The starting design is a 92-residue minibinder that sits with its first strand and two helices against the target, an HTH iclR-type domain-containing protein from Chloroflexota.

Target sequence: MAFWHSKQEERELMDQLIRQNPGIRPAELARLLGVHRATVLRRLPSMEEAGYLYSEDERGGLYPFKRIR

Starting binder sequence: NELPVRFHSSDMRLLRRLLRRIGSPAEQKRAIRELVRQIRREVERNGGRPVELDLEVSTRAGSLRIRAIAEPQLDEQGNPVIEVLFLEAEIV

Backbone model:
């Protein structure tokens, strides 16, 4: 009976949901993940430090962002 | 009708943090909308080519200066979008 994941597994799930739902807002992303909106907002900086890059529109919708070389 | 504008998530987070220092929540939203409008206008004036911008948005308590690069791109579905990368952002 294990409903939690490692931090890496949590990052991968959040990334998958954003890639599957471009423009998803933090509140809806939180609902899909079963966490509070504040948790999503706290995770975004740590995900970016781990190499998961995103862009946002003016309303906070999240999109995959490719690294520019 | 208007091209969407997107920011790198870390830049948007910085923008919100700086705006919280000089404005109410309503002023912050208004400033972001004004910034988007200025970026869209400048990209259109530049014929849709990449452009380096030096922009200012103001609240009652202060102003924020932003240098950025804005470039038209295609989104995930092939539709045009403006992508923005901050070079500098500071309260002035």
């Amino acid at each position: 009976m294990a409903f939690w994941h490692s931090k890496q597994e949590e990052r991968e799930l959040m990334d998958q949901l954003i890639r599957q739902n471009p423009g998803i807002r933090p509140a809806e992303l939180a609902r899909l993940l079963g966490v509070h909106r504040a948790t999503v907002l706290r995770r975004l900086p740590s995900m970016e430090e781990a190499g998961y890059l995103y862009s946002e529109d003016e309303r906070g919708g999240l999109y995959p962002f490719k690294r520019i070389r | 009708n208007e091209l969407p504008v997107r920011f790198h998530s870390s830049d948007m987070r910085l923008l919100r943090r700086l705006l919280r220092r000089i404005g109410s929540p309503a002023e912050q939203k208004r400033a972001i909308r004004e910034l988007v409008r200025q970026i869209r206008r400048e990209v259109e004036r530049n014929g849709g080519r990449p452009v380096e911008l030096d922009l200012e948005v103001s609240t009652r308590a202060g102003s924020l200066r932003i240098r950025a690069i804005a470039e038209p791109q295609l989104d995930e579905q092939g539709n045009p979008v403006i992508e923005v990368l901050f070079l500098e952002a500071e309260i002035v």

All structures and binding effects described here come from computation, not from measurement.

The binder's F7 and S9 make backbone-to-backbone hydrogen bonds with E56 and Y54, respectively, on a target strand. Target E56 also meets binder R6 and M12, takes a hydrogen bond from S9 and forms a salt bridge with R16. Binder R13 pairs with E48 on a target helix, H8 lies against target F65, and I32 and V36 of the second helix rest on target E58. Each design is made from, and compared with, the parent sequence, meaning the best one so far.

The first design combines S10A and M12Q in the binder's first helix, and its predicted affinity is much lower. S10 only grazes target E48 in the parent, whereas M12 lies against E56. The variant cannot be placed reliably on the target. A polar amide may be a poor substitute for methionine's nonpolar surface, but the two edits are not separated here.

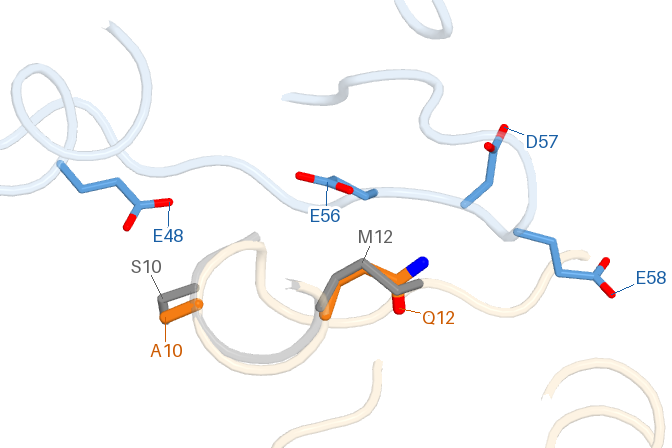
M12Q and S10A near target E48, E56, D57 and E58, with old side chains in gray, new ones in orange and target residues in blue. Only one of the repeated predictions is pictured each time, with dashes for its possible hydrogen bonds; the discussion ignores those that don't recur across predictions.

With R6Y and F7Y in the first strand, predicted affinity falls far below the parent's. R6 normally lies along target E56 and Y63, and F7 bonds to the E56 backbone. No dependable binding mode emerges with the tyrosines. Tyrosine can make the same backbone bond, so the cause may be the lost charge, the new ring at position 6 or the added hydroxyl at 7.

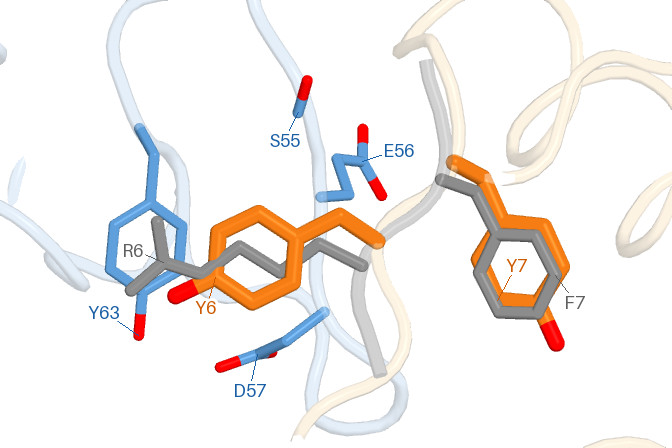
R6Y and F7Y beside target S55, E56, D57 and Y63.

R6L and F7K, at the same positions, give a much lower predicted affinity. The arginine beside target E56 becomes a shorter, neutral residue, and the aromatic ring next to it becomes a charged chain. The complex is too uncertain to show which contacts survive.

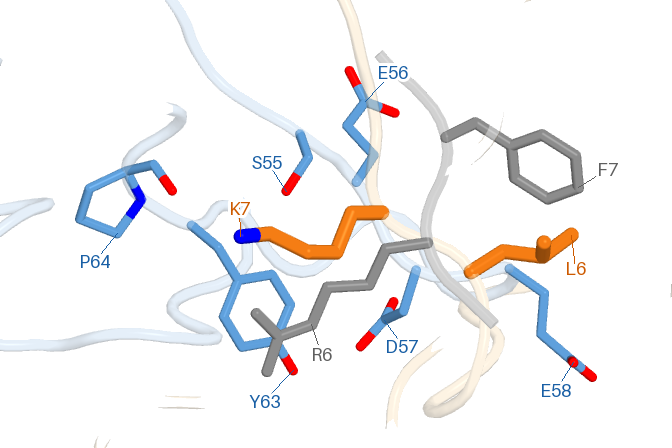
R6L and F7K laid onto the parent's pose, with target S55, E56, D57, E58, Y63 and P64.

When the first helix takes S9G and R16K, predicted affinity drops sharply. Both original residues bond to target E56, and the variant finds no convincing position. Glycine removes the hydroxyl and tends to loosen a helix, while lysine keeps the charge without arginine's broad hydrogen-bonding group. Either could disturb the arrangement around E56.

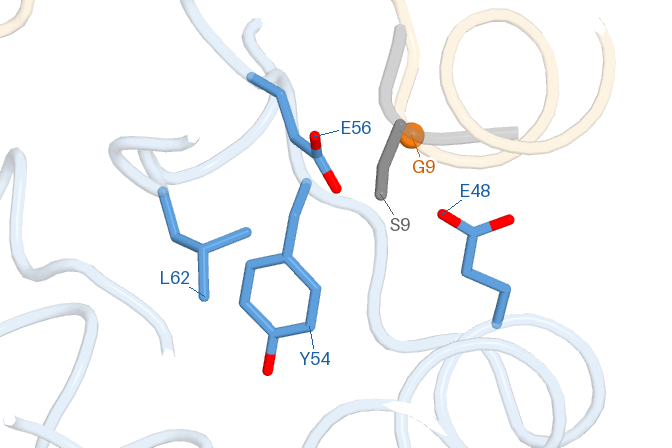
S9G among target E48, Y54, E56 and L62.

The design carrying R6E and R33E has far lower predicted affinity. In the parent, R6 touches target E56 and Y63, and R33, on the second helix, just reaches E58. The variant's placement is unresolved, but two charge reversals facing the target's acidic run of E56, D57 and E58 would plausibly cause repulsion.

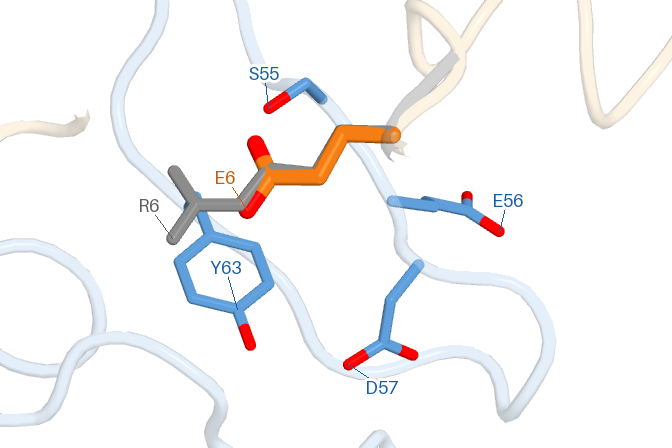
R6E superimposed on the parent's pose, near target S55, E56, D57 and Y63.

Pairing R6L with S10A lowers predicted affinity. Leucine keeps the contact with target Y63 but exchanges E56 for S55 and D57, while alanine, like serine, hardly meets E48. Elsewhere, binder E76 gains a salt bridge to target R19 and a contact with P64, without making up the deficit. Both edits appear in earlier designs with larger losses, which suggests that their partners there, F7K and M12Q, do harm of their own.

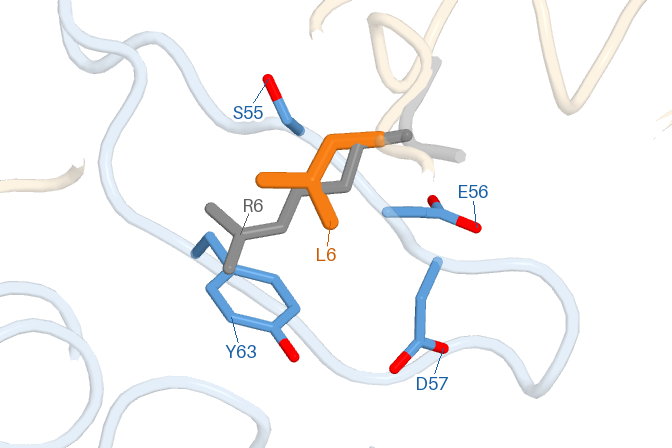
R6L with target S55, E56, D57 and Y63.

R13V, alone in the first helix, leaves predicted affinity much lower. Arginine extends past target P45 to form a salt bridge with E48, and without it the binder has no well-defined place on the target. Valine lacks both the reach and the charge, and its branched shape is less suited to a helix, all of which may contribute.

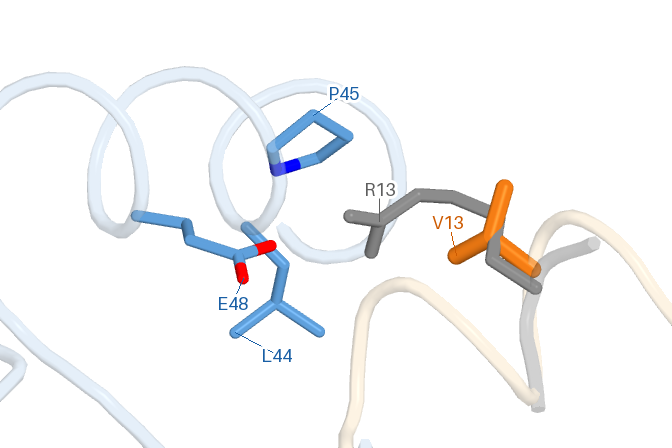
R13V opposite target L44, P45 and E48.

For R13K together with R16M, predicted affinity is far lower. The parent's arginines pair with target E48 and E56, respectively, and the variant yields no trustworthy complex. Methionine cannot form a salt bridge, and a positive charge at position 13 is evidently not enough to sustain this combination.

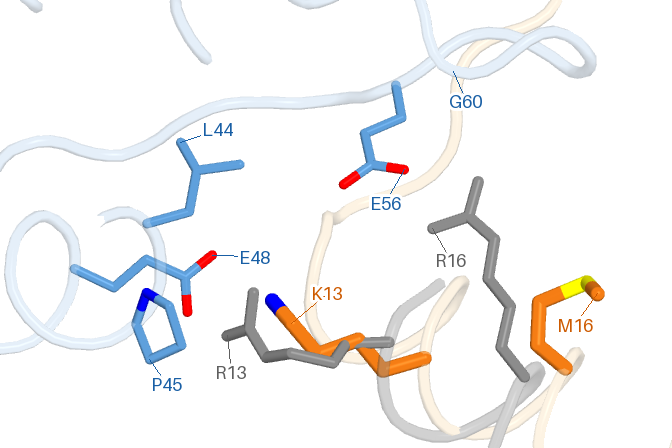
R13K and R16M with target L44, P45, E48, E56 and G60.

The single edit S9E brings a large fall in predicted affinity. Serine fits against target Y54 and E56 and hydrogen-bonds to both. The new geometry is uncertain, but glutamate would put a larger, negative group close to target E48 and E56, so crowding and repulsion are both likely.

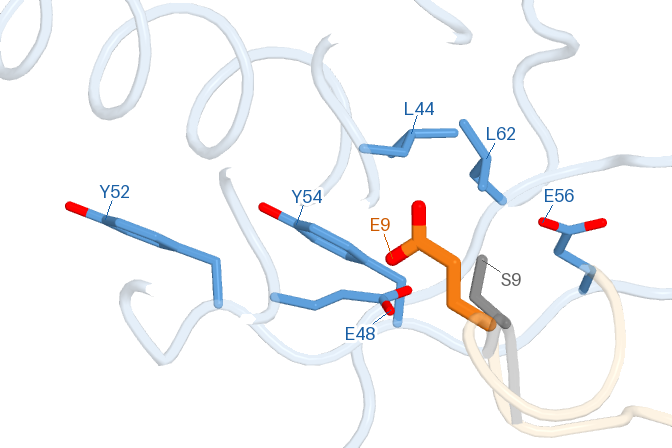
S9E overlaid on the parent's pose, amid target L44, E48, Y52, Y54, E56 and L62.

After V5L and F7M in the first strand, predicted affinity is much lower. V5 only skims target residues 56 to 58, and F7 binds through its backbone, so the contacts do not explain why the variant has no reliable placement. These side chains may help hold the binder's own strand in shape.

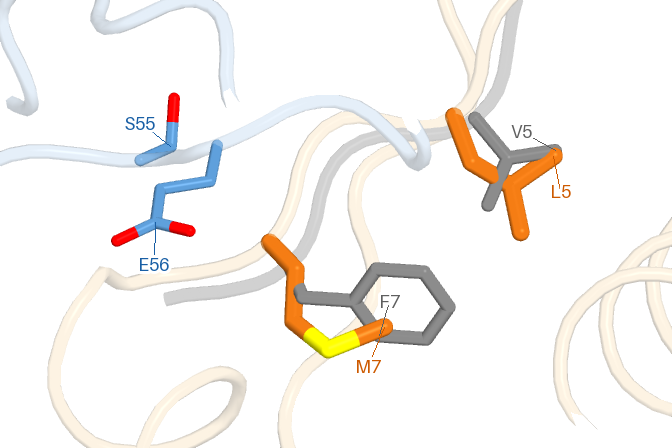
V5L and F7M laid onto the parent's pose, next to target S55 and E56.

With H8P, at the end of the first strand, predicted affinity is higher. Histidine lies against target F65, whereas proline in this model only brushes Y54 and S55, so added contact is an unlikely explanation. Proline restricts the backbone, and here it may hold its neighbours F7 and S9 ready for their hydrogen bonds. The H8P design becomes the parent sequence.

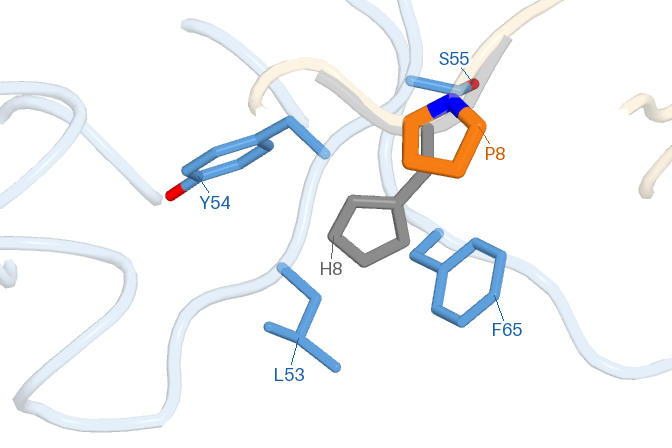
H8P near target L53, Y54, S55 and F65.

R40F in the second helix and E76W in a loop leave predicted affinity about the same. Position 40 gives up a marginal contact with target E58, while tryptophan settles against P22 and P64, where glutamate has no consistent partner in this parent. The effects may cancel, or both may be small. Neither edit is kept.

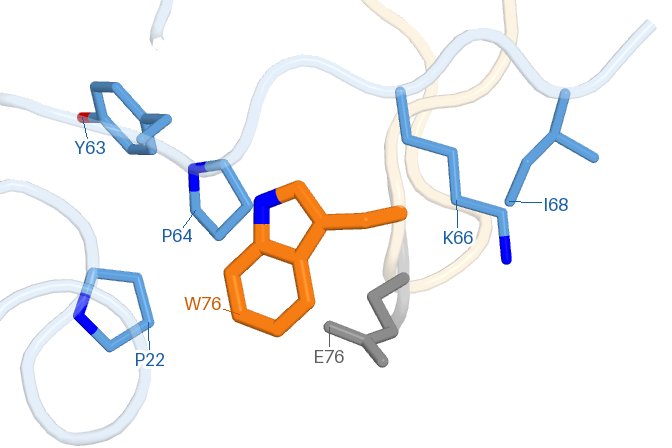
E76W with target P22, Y63, P64, K66 and I68.

E83V and L87E, both in the fourth strand, raise predicted affinity. Position 83 trades a faint contact with target S55 for one with F65, and position 87 has no lasting target contact before or after. These contacts explain little. Valine's preference for strands, or the removal of a negative charge near an acidic surface, might help, but neither edit can be credited alone. Both join H8P in the parent sequence.

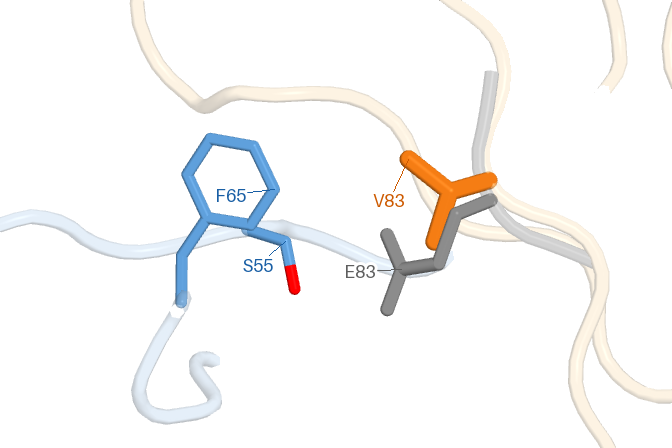
E83V beside target S55 and F65.

On this parent, S9R lowers predicted affinity. Arginine preserves the backbone bond to target Y54, reaches L44 and L62, and forms salt bridges with E48 and E56. Meanwhile binder R13 loses target P45, binder E76 moves from P64 to P22, and binder L85 meets F65. Making room for so large a residue seems to shift the interface at a cost that the new salt bridges do not repay.

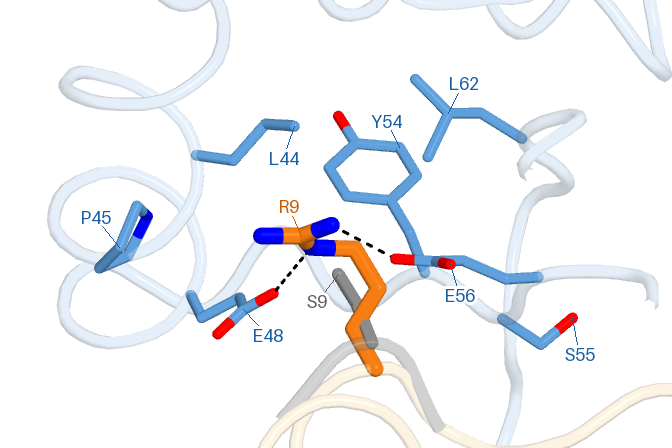
S9R among target L44, P45, E48, Y54, S55, E56 and L62.

The third-strand edit E71D leaves predicted affinity essentially unchanged. Glutamate is only just within reach of target I68, and the shorter aspartate makes no regular contact, so this peripheral touch appears to matter little. The parent sequence keeps E71.

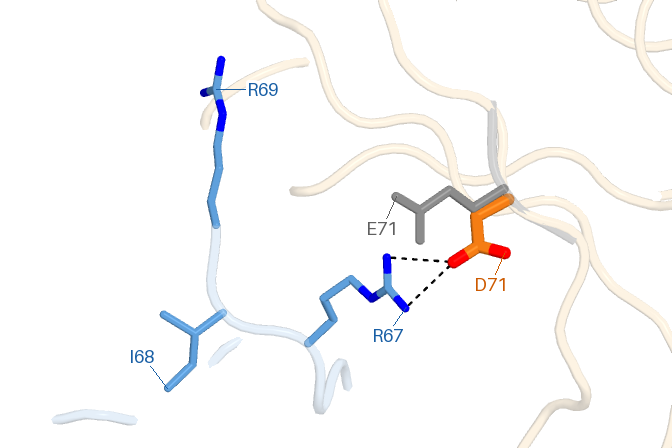
E71D near target R67, I68 and R69.

With S9V, predicted affinity is lower than the parent's. Valine retains the backbone bond to target Y54 and adds contacts with L44, E48 and S55, but loses serine's packing and hydrogen bond with E56. Binder E76 again moves from target P64 to P22, and binder V83 closes on F65. The extra packing apparently cannot replace a small, well-placed hydroxyl.

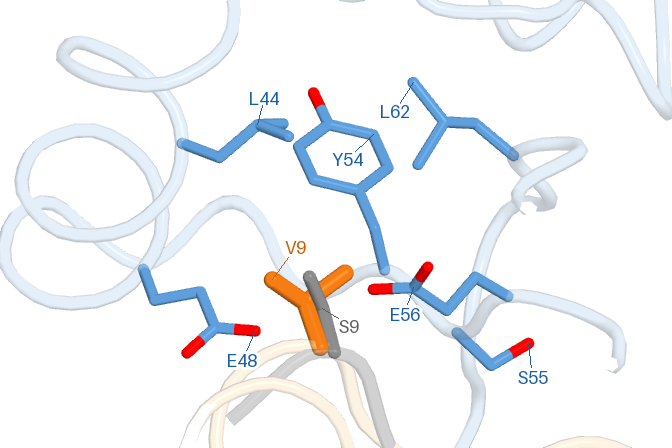
S9V with target L44, E48, Y54, S55, E56 and L62.

Introducing M12R into the first helix reduces predicted affinity. Arginine still lies against target E56 and adds a hydrogen bond to the backbone of E58, but binder I32 loses its contact with E58. Taken with the earlier design containing M12Q, this suggests that a nonpolar side chain fits better here, despite the acidic surroundings.

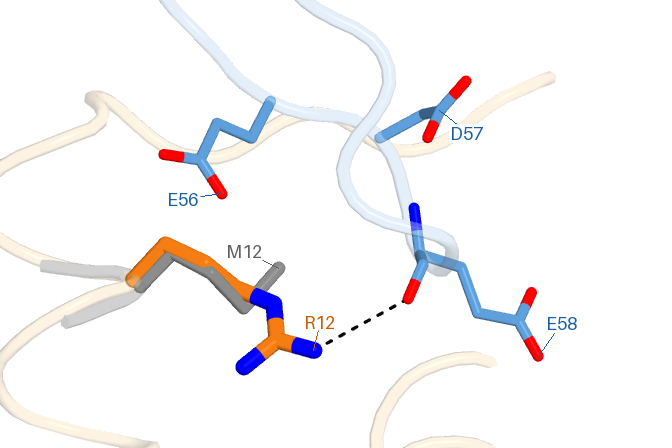
M12R beside target E56, D57 and E58.

The combination of R6N and E76F gives lower predicted affinity. Asparagine keeps contact with target E56 and Y63, touches D57 and hydrogen-bonds to S55. Phenylalanine adds target P22 to the loop's contact with P64. Since an aromatic residue at 76 is tolerated in an earlier design, losing the arginine is the likelier cause, though it is not isolated. The parent sequence stands.

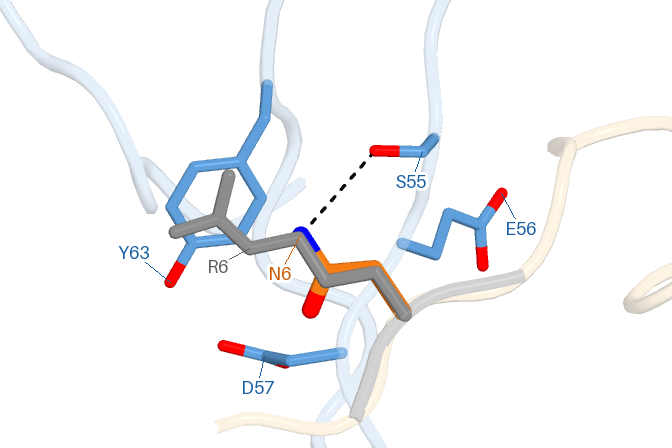
R6N with target S55, E56, D57 and Y63.

The best design overall carries H8P, E83V and L87E, and its predicted affinity is much higher than that of the starting design.

Final binder sequence: NELPVRFPSSDMRLLRRLLRRIGSPAEQKRAIRELVRQIRREVERNGGRPVELDLEVSTRAGSLRIRAIAEPQLDEQGNPVIVVLFEEAEIV

Its interface is modelled with confidence and preserves the original hydrogen bonds and salt bridges. In this complex, binder P8 rests against target F65, as histidine does at the start, while binder Q73 and E76 meet target I68 and P64, respectively.

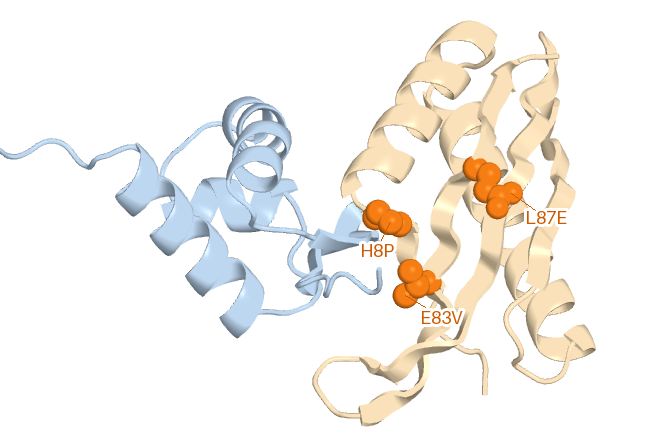
The whole final complex, with the target in pale blue, the binder in pale orange and side chains that differ from the start as orange spheres.

For this target, the predictions favor a binder that bonds to the backbone of Y54 and E56 and complements the acidic side chains E48 and E56. On the binder, that means a small hydrogen-bonding serine at 9, arginines at 13 and 16 for the salt bridges, and probably arginine at 6. Methionine at 12 and the nonpolar I32 and V36 supply packing against target E56 and E58. The first strand does best with V5 and F7 retained and proline at 8, and the fourth with V83 and E87 together, while positions 40, 71 and 76 appear more tolerant.

The predictions argue against acidic residues facing the target's acidic patch, larger side chains at binder position 9, polar ones at 12 and shorter replacements for the central arginines. Extra contacts are a poor guide on their own, since the favored edits leave the network around target E56 intact and change the residues that border it or lie farther out.